The target is a bacterial arginine deiminase, an enzyme that converts arginine to citrulline and ammonia. The site of interest is a helix on its surface, together with the neighboring loops and a short stretch of strand.

Target sequence: METSYVKSATGELKQVLLCSPTYLNLSPINKIAEDWLEKGEKIDQQKCLNEHQQLIDIYEQNGINVEVLTPTENLSSQVFARDFGFNIKEGYVLGRFKEKIRHAESLLYAEKLAELGVPIIATCHEGVLEGGDFWQLDEKTLAIGTLQRSDEKGIQSIREQLEPLGYTIIAVNSKPEYLHLDMIFNIVGEKTAVTYYDGLPQEFKDYLDETGYDLIKIEEEGVFKHFCNLQALGNKRIISLSANTAVNAQLRERGFTVFELHSTEILKTGGGPHCMTFPLERH

The starting binder, a 64-residue minibinder: NFEQKVQYYFAIYEQYIDFYKDDDDDDDDDDDDDDDDDDDALEFFLKLMLKRFLKFLAAYFKER

Folding the sequences together gives this model.
């Protein structure tokens, strides 16, 4: 009997891993957080806890099981469970964080996945590789963004380990200031994506056009408002920020049920509902 | 089992240790204020790893 973990970007989501934002704070490791730090902003812990509970509630209302990692003091970005790696059919790939303040998160998330029985199938030993750059394009094709937090060395480090399983990895380059691919591109449903299209490399634009993607396009300003930071639940159900009104309307026009997350405080630290979610099981 | 768990902790250590290695002794460029950040990050990482490993050992011996 074979266990499959995550088989696609958009299939029915069954289980997720989150981490509570108890120790979340601003760090100068992304543009959004840097801008708030320059203004002297401080993170309101209770608002973050309330926003995160809203996310948990949306998952549970949709019958999705939520595992929550207990946060560790002094890990100021641990709420962003997306980034330590990524899960595919056979198990998960352990990434390699760019920023030193996030390195210990690999230990804690890998411990948690071991407790949950999710096998590690590849480990990034060189360069950098973060899960926010990962998208599964089809059964055999993985996309990894090469912006700020993943690079060709990181991709090469895992390519040889995944090749025996039949996977091909393509690099999707864009500007470092966009941080991760999931800031500019999100596969929200079957052949449907929300994207800052002009931020994508020409080869990836061609891929999307040739394979017939229906694109909901945002402007560059929306990148830093997290308008691509959506979390697909499968079956045209999706979590999106309440402030993402134009995207939400276009999703509803396409028959999506949009679950609005009213979040502002966690966003100041540089991530939204996609960044906070590590999928454990998706059919 | 015990051996797999020991190997797990060691693999995590090895995954990141080269971020903290000195490149070369020609770091005599005299800008010395950035080394404290690396030492603090490495110390935090090693201290946490040891804490988690000791927690594992305690649980293992409790089961007998």
């Amino acid at each position: 009997m074979e266990t499959s973990y995550v088989k696609s970007a958009t299939g029915e989501l069954k289980q997720v891993l989150l981490c509570s934002p108890t120790y979340l704070n601003l760090s100068p490791i992304n543009k959004i957080a840097e801008d708030w730090l320059e203004k002297g902003e401080k993170i309101d812990q209770q608002k973050c806890l309330n926003e995160h509970q809203q996310l948990i509630d949306i998952y549970e209302q949709n019958g999705i099981n939520v595992e929550v990692l207990t946060p560790t003091e002094n890990l100021s970005s641990q709420v962003f469970a997306r980034d330590f790696g990524f899960n595919i059919k056979e198990g998960y790939v352990l990434g390699r964080f760019k920023e030193k303040i996030r390195h210990a998160e690999s230990l804690l998330y890998a411990e948690k996945l071991a407790e949950l029985g999710v096998p590690i199938i590849a480990t990034c030993h060189e360069g950098v590789l973060e899960g926010g750059d990962f998208w599964q394009l089809d059964e055999k094709t993985l996309a990894i963004g090469t912006l700020q937090r993943s690079d060709e060395k990181g991709i090469q480090s895992i390519r040889e380990q995944l090749e025996p399983l039949g996977y091909t990895i393509i690099a999707v380059n864009s500007k470092p200031e966009y941080l991760h691919l999931d800031m500019i591109f999100n596969i929200v449903g079957e052949k449907t994506a929300v994207t800052y299209y002009d931020g994508l490399p020409q080869e990836f634009k061609d891929y999307l056009d040739e394979t017939g993607y229906d694109l909901i396009k945002i402007e560059e300003e929306g990148v830093f408002k997290h308008f691509c930071n959506l979390q697909a639940l499968g079956n045209k159900r999706i979590i999106s920020l309440s402030a993402n009104t134009a995207v939400n309307a276009q999703l509803r026009e396409r028959g999506f049920t949009v679950f609005e997350l009213h979040s502002t405080e966690i966003l100041k630290t540089g991530g939204g509902p996609h960044c906070m979610t590590f999928p454990l099981e998706r059919h | 089992n015990f051996e797999q768990k020991v190997q797990y902790y060691f693999a995590i250590y090895e995954q990141y240790i080269d971020f903290y290695k000195d490149d070369d002794d020609d770091d005599d460029d005299d800008d010395d204020d950035d080394d404290d950040d690396d030492d603090d990050a490495l110390e935090f990482f090693l201290k946490l790893m040891l804490k988690r490993f000791l927690k594992f050992l305690a649980a293992y011996f409790k089961e007998r």

Every structure and every effect on binding described here is a computational prediction, not an experimental measurement.

The target helix presents Lys100 and His103 at one end, Leu107 and Leu108 in the middle, and Glu111 farther along, while Leu94, Arg96 and Thr123 lie alongside. The binder meets this surface with two helices. Its first helix runs from Tyr8 and Tyr9, near the target's Glu111, to Phe19 and Tyr20, near the target's His103. Its second contributes Asp38, Ala41, Phe44, Phe45, Leu48, Met49 and Arg52. Each variant is made from the best design so far and compared with it, and mutations always refer to the binder.

The first variant changes Met49 to Leu, in the second helix, and is expected to help. Both side chains rest against the target's Leu107, so the contacts alone do not explain the gain. Leucine is less flexible than methionine and may give up less freedom as it settles onto the same hydrophobic spot. Leu49 is carried forward.

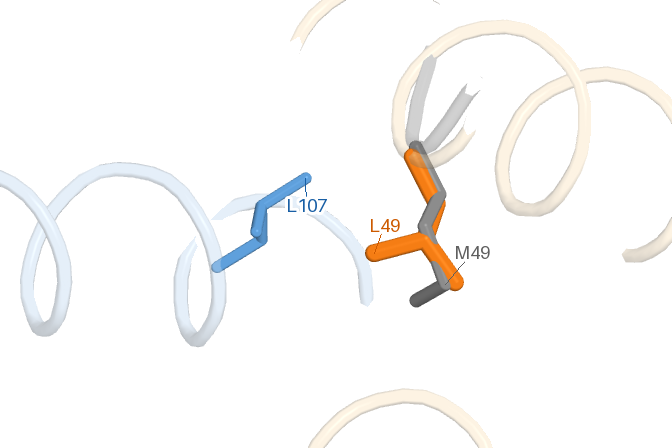
Met49 to Leu beside the target's Leu107, with the old side chain in gray, the new one in orange and target residues in blue. Throughout, dashed lines are the polar contacts of just the one model drawn; the description keeps to bonds found in a majority of the models.

Arg52 to Glu, about a turn farther along, is expected to hurt. The arginine lies across the target's Leu107 and Leu108 and forms a salt bridge with Glu111. Glutamate still touches the leucines, but it puts a negative charge next to Glu111, and the binder's Leu48 shifts from the target's Leu107 to Ala104. Trading attraction for repulsion is the likely cost, and Arg52 stays.

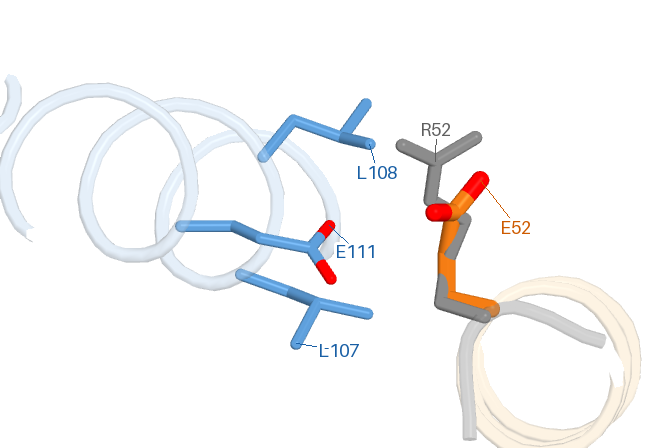
Arg52 to Glu, with the target's Leu107, Leu108 and Glu111.

Making Ile12 to Val, Phe45 to Pro and Leu48 to Ile together is expected to hurt badly. Beforehand, Ile12 and Leu48 meet the target's Leu107 from separate helices, and Phe45 covers His103 and Ala104. The variant cannot be placed reliably on the target, so there are no new contacts to read. Proline is a natural suspect, since it lacks the backbone NH that a helix needs for hydrogen bonding, but the three effects cannot be separated here. None of the mutations is kept.

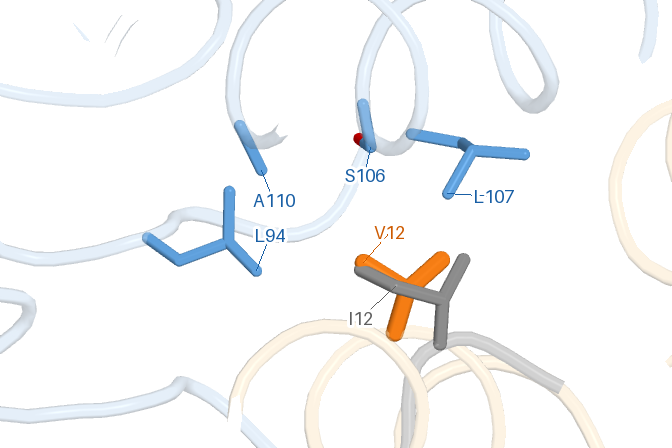
Ile12 to Val, with the target's Leu94, Ser106, Leu107 and Ala110.

In the first helix, Tyr8 to His is expected to make little difference. The tyrosine lies against the target's Leu107, Ala110 and Glu111 and hydrogen bonds to the backbone there. Histidine gives all this up and only grazes Tyr92 and Ile120. That the loss costs so little suggests that the tyrosine contributes less than its contacts imply. The histidine is not adopted.

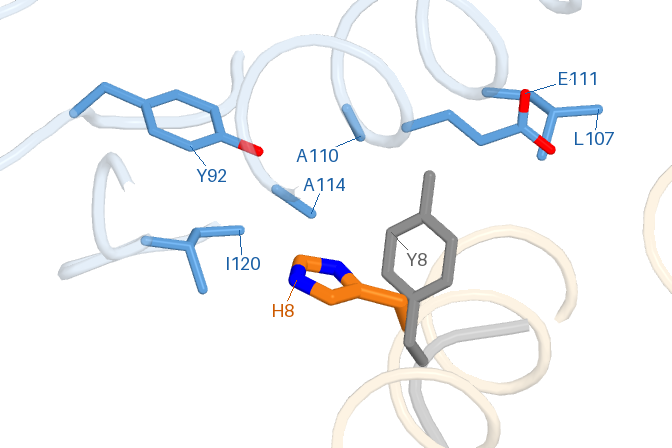
Tyr8 to His, among the target's Tyr92, Leu107, Ala110, Glu111, Ala114 and Ile120.

At the same position, Tyr8 to Met is expected to help. Methionine also forgoes the backbone hydrogen bonds, but unlike histidine it stays against the target's Ala110 and Glu111. A flexible, nonpolar chain may fit this surface more comfortably than either ring. Met8 joins the best design so far.

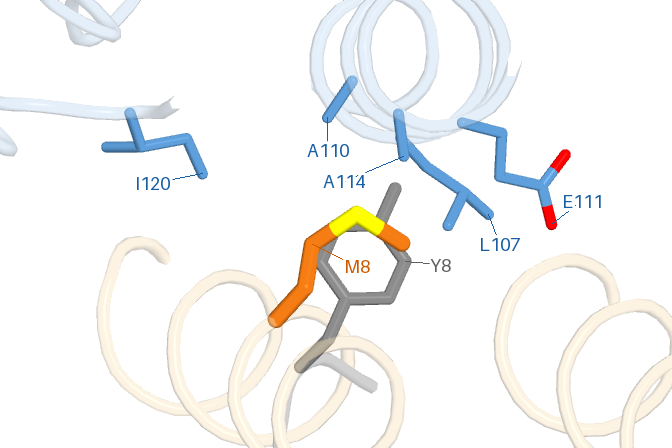
Tyr8 to Met, with the target's Leu107, Ala110, Glu111, Ala114 and Ile120.

The next variant combines Ala11 to Ile, Asp18 to Asn and Asp24 to Ala, all in the first helix, and the set is expected to help. Ala11 has no lasting contact with the target, whereas isoleucine reaches Thr123. Position 18 only brushes the target's Arg96 in either form, and position 24 stays out of the interface. Elsewhere, the binder's Asp22 gains a salt bridge with Arg96, while its Tyr20 loses a hydrogen bond to His103. The added packing, the new salt bridge and the removal of charge from a very acidic stretch could each contribute, so no single mutation earns the credit. All three are carried forward.

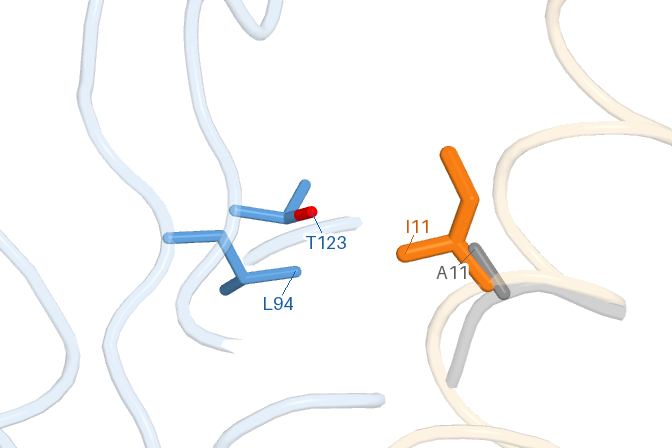
Ala11 to Ile, near the target's Leu94 and Thr123.

Gln15 to Thr is expected to leave binding about where it is. The glutamine touches the target's Leu94 and hydrogen bonds to the backbone of Gly95 and Cys124. The shorter threonine loses these contacts, but it keeps a hydrogen bond from its own backbone to Arg96 and now leans on that residue. The binder's Ile12 also picks up Ser106 and Ala110, which may offset the loss. Gln15 remains.

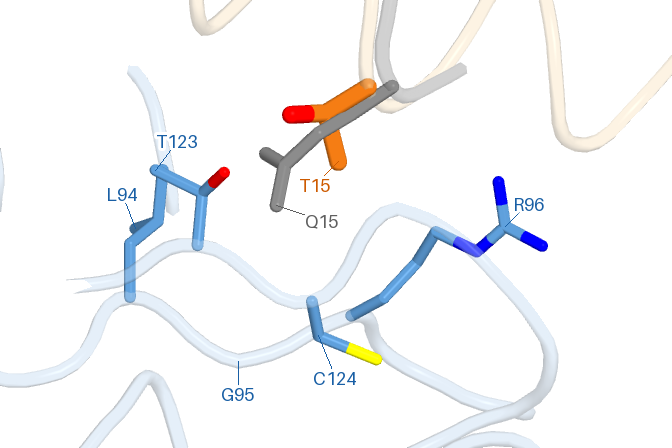
Gln15 to Thr, with the target's Leu94, Gly95, Arg96, Thr123 and Cys124.

Near the binder's amino terminus, Lys5 to Arg is expected to have no appreciable effect. Both long, positive side chains lie against the target's Ala114, and neither forms a salt bridge with the target. The site seems not to distinguish them, and the lysine is retained.

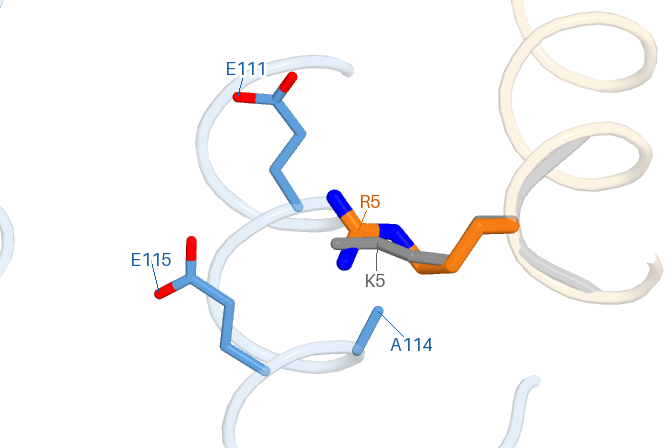
Lys5 to Arg, near the target's Glu111, Ala114 and Glu115.

With Asp22 to Glu, the expected binding is essentially unchanged. Either acid forms a salt bridge with the target's Arg96, probably because the long arginine can accommodate the extra methylene group. The design keeps Asp22.

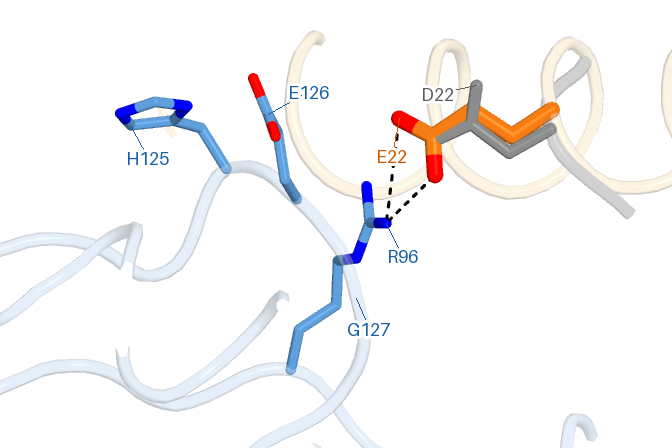
Asp22 to Glu, with the target's Arg96, His125, Glu126 and Gly127.

Ile12 to His, Tyr16 to Ile and Asp23 to Trp, made together, are expected to hurt a great deal. At position 12, hydrophobic contact with the target's Leu94 and Leu107 gives way to a histidine that sits against Ser106 and Leu107 and hydrogen bonds to them. Tyr16 had nestled among Arg96, His103 and Ser106, hydrogen bonding to Ser106 and the backbone of Phe97, and isoleucine holds none of these contacts. Trp23 drops the salt bridge that Asp23 had been making with Lys100 and finds no replacement. The binder's Gln15 and Phe19 also lose their hold on Arg96. Removing the well-connected tyrosine is a plausible cause, though it is never tested alone. The variant is set aside.

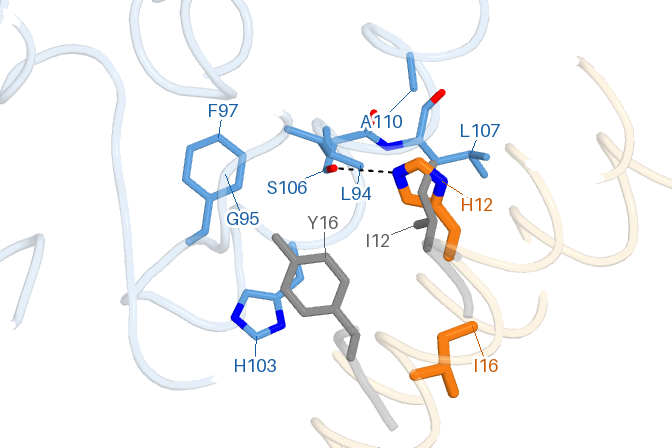
Ile12 to His and Tyr16 to Ile, with the target's Leu94, Gly95, Phe97, His103, Ser106, Leu107 and Ala110.

On its own, Ile12 to Val is expected to be neutral. Valine, one carbon smaller, keeps the target's Leu107 and lets go of Leu94. Meanwhile the binder's Gln15 gains a hydrogen bond to the Leu94 backbone, and Tyr20 regains its bond to His103. This tolerance suggests that the earlier setback involving Val12 owed more to Pro45, Ile48 or the combination, although the surrounding design has changed since then. Ile12 is kept.

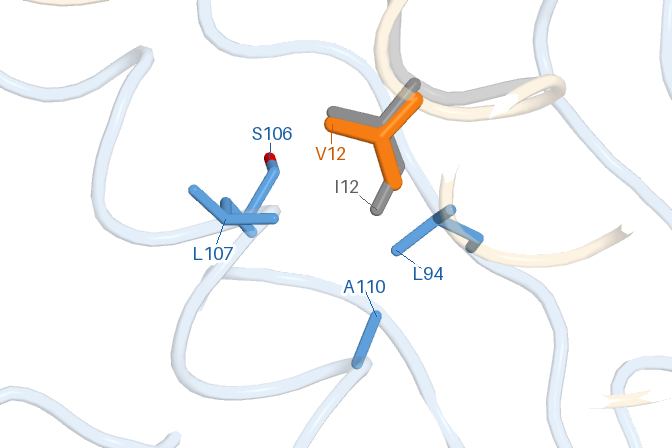
Ile12 to Val, shown against the target's Leu94, Ser106, Leu107 and Ala110.

Back in the second helix, Ala41 to Ser is expected neither to help nor to hurt. The alanine rests against the target's Lys100, while serine makes only glancing contact and its hydroxyl finds no partner on the target. This small contact appears to matter little, and Ala41 stays.

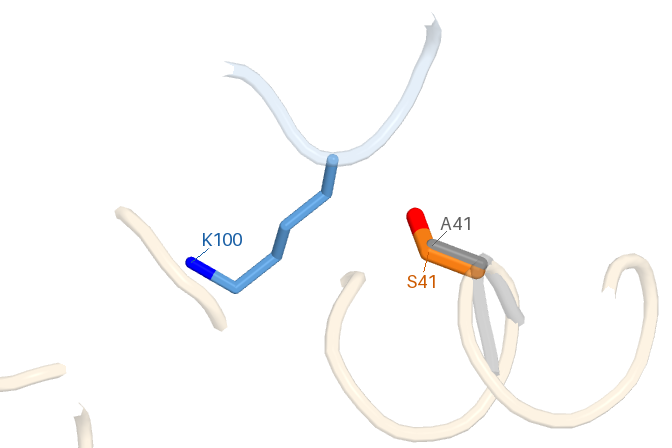
Ala41 to Ser, next to the target's Lys100.

A variant carrying Lys5 to His, Leu48 to Ala and Leu49 to Arg is expected to hurt severely. Lys5 had touched the target's Ala114, and both leucines had pressed against Leu107. With the mutations, modelling yields no trustworthy arrangement of the complex. Shrinking one leucine and putting a charge in place of the other would plausibly spoil the hydrophobic cover over Leu107, but the share of each mutation, including His5, is unknown. All three are discarded.

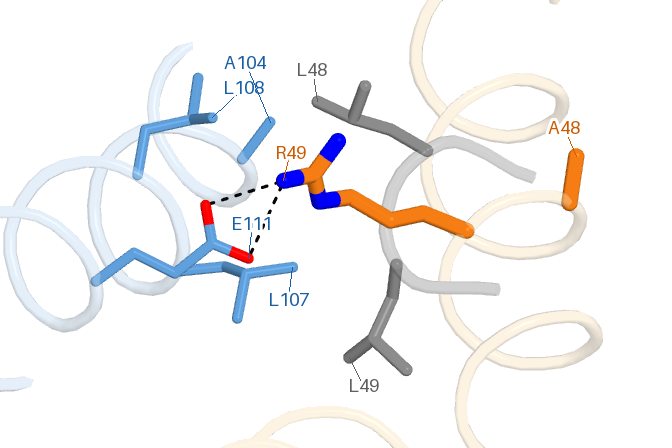
Leu49 to Arg and Leu48 to Ala, with the target's Ala104, Leu107, Leu108 and Glu111.

Tyr20 to Asn, in the first helix, is expected to change little. The tyrosine lies against the target's Lys100 and His103, and asparagine replaces that packing with a hydrogen bond to Lys100. The binder's Phe19 gains contact with Lys98, while Asp23 loses its salt bridge with Lys100. The exchanges may roughly cancel, or these contacts may simply count for little. Tyr20 remains.

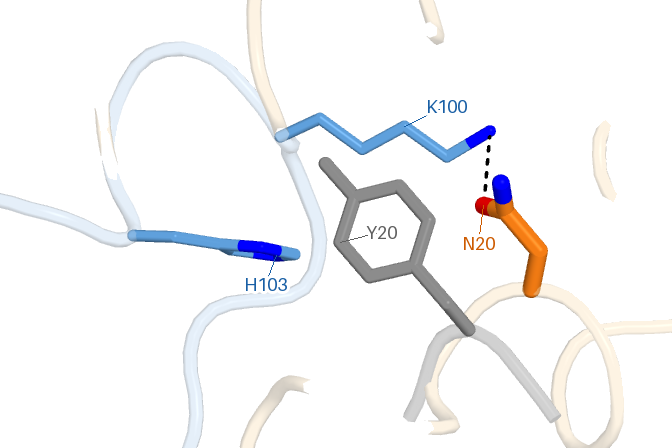
Tyr20 to Asn, with the target's Lys100 and His103.

For Tyr20 to Lys, the expected effect is negligible, even though the lysine makes no lasting contact with the target. Nearby contacts rearrange: the binder's Ile12 moves from Leu94 to Ser106 and Ala110, Leu48 gains Leu108, and Gln15 loses contact with Leu94 and Arg96. Taken with the asparagine result, this suggests that the ring at position 20 is dispensable. Lysine brings no advantage, so it is not adopted.

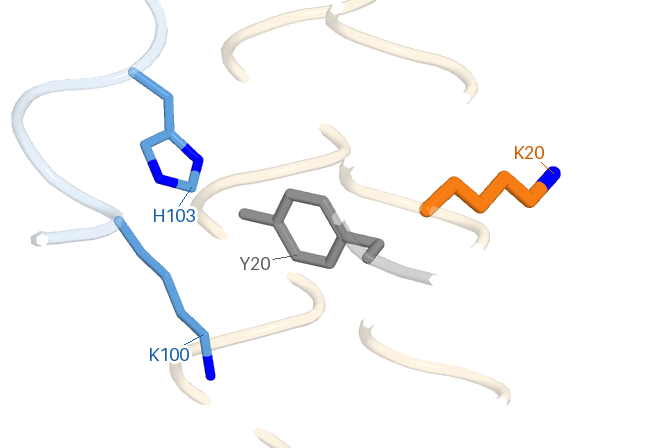
Tyr20 to Lys, with the target's Lys100 and His103.

The best design overall carries Tyr8 to Met, Ala11 to Ile, Asp18 to Asn, Asp24 to Ala and Met49 to Leu. It is predicted to bind far better than the starting design, and its interface is modelled with confidence.

Final sequence: NFEQKVQMYFIIYEQYINFYKDDADDDDDDDDDDDDDDDDALEFFLKLLLKRFLKFLAAYFKER

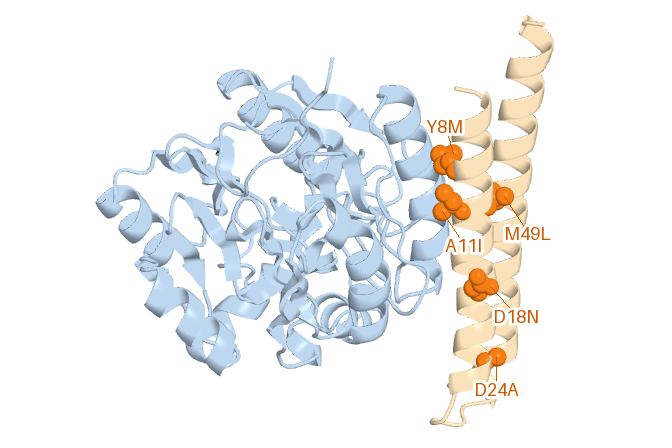
The whole final complex, with the target in pale blue, the binder in pale orange and the side chains that differ from the start as orange spheres.

The predictions favor a binder that surrounds the target's Leu107 with hydrophobic side chains from both helices: isoleucine or valine at 12, leucine at 48, and leucine over methionine at 49. They also prefer methionine to tyrosine or histidine at 8, beside the target's Ala110. Isoleucine at 11, reaching Thr123, is favored as part of a set with Asn18 and Ala24. The binder's Tyr9, Tyr16, Phe19, Phe44 and Phe45 fill out the modelled interface, with Tyr16 supplying both packing and hydrogen bonds, though none of them is tested singly.

Around this core, the models favor complementary charges. The clearest case is Arg52 facing the target's Glu111, while either acid at 22 pairs with Arg96, and Asp23 and Asp38 pair with Lys100. Positions 5, 15, 20 and 41 tolerate the single substitutions tried without an expected gain. The predictions argue against an acid at 52 and, on the weaker evidence of combined mutations, against proline within the second helix, loss of Tyr16, and small or charged residues in place of the leucines covering Leu107.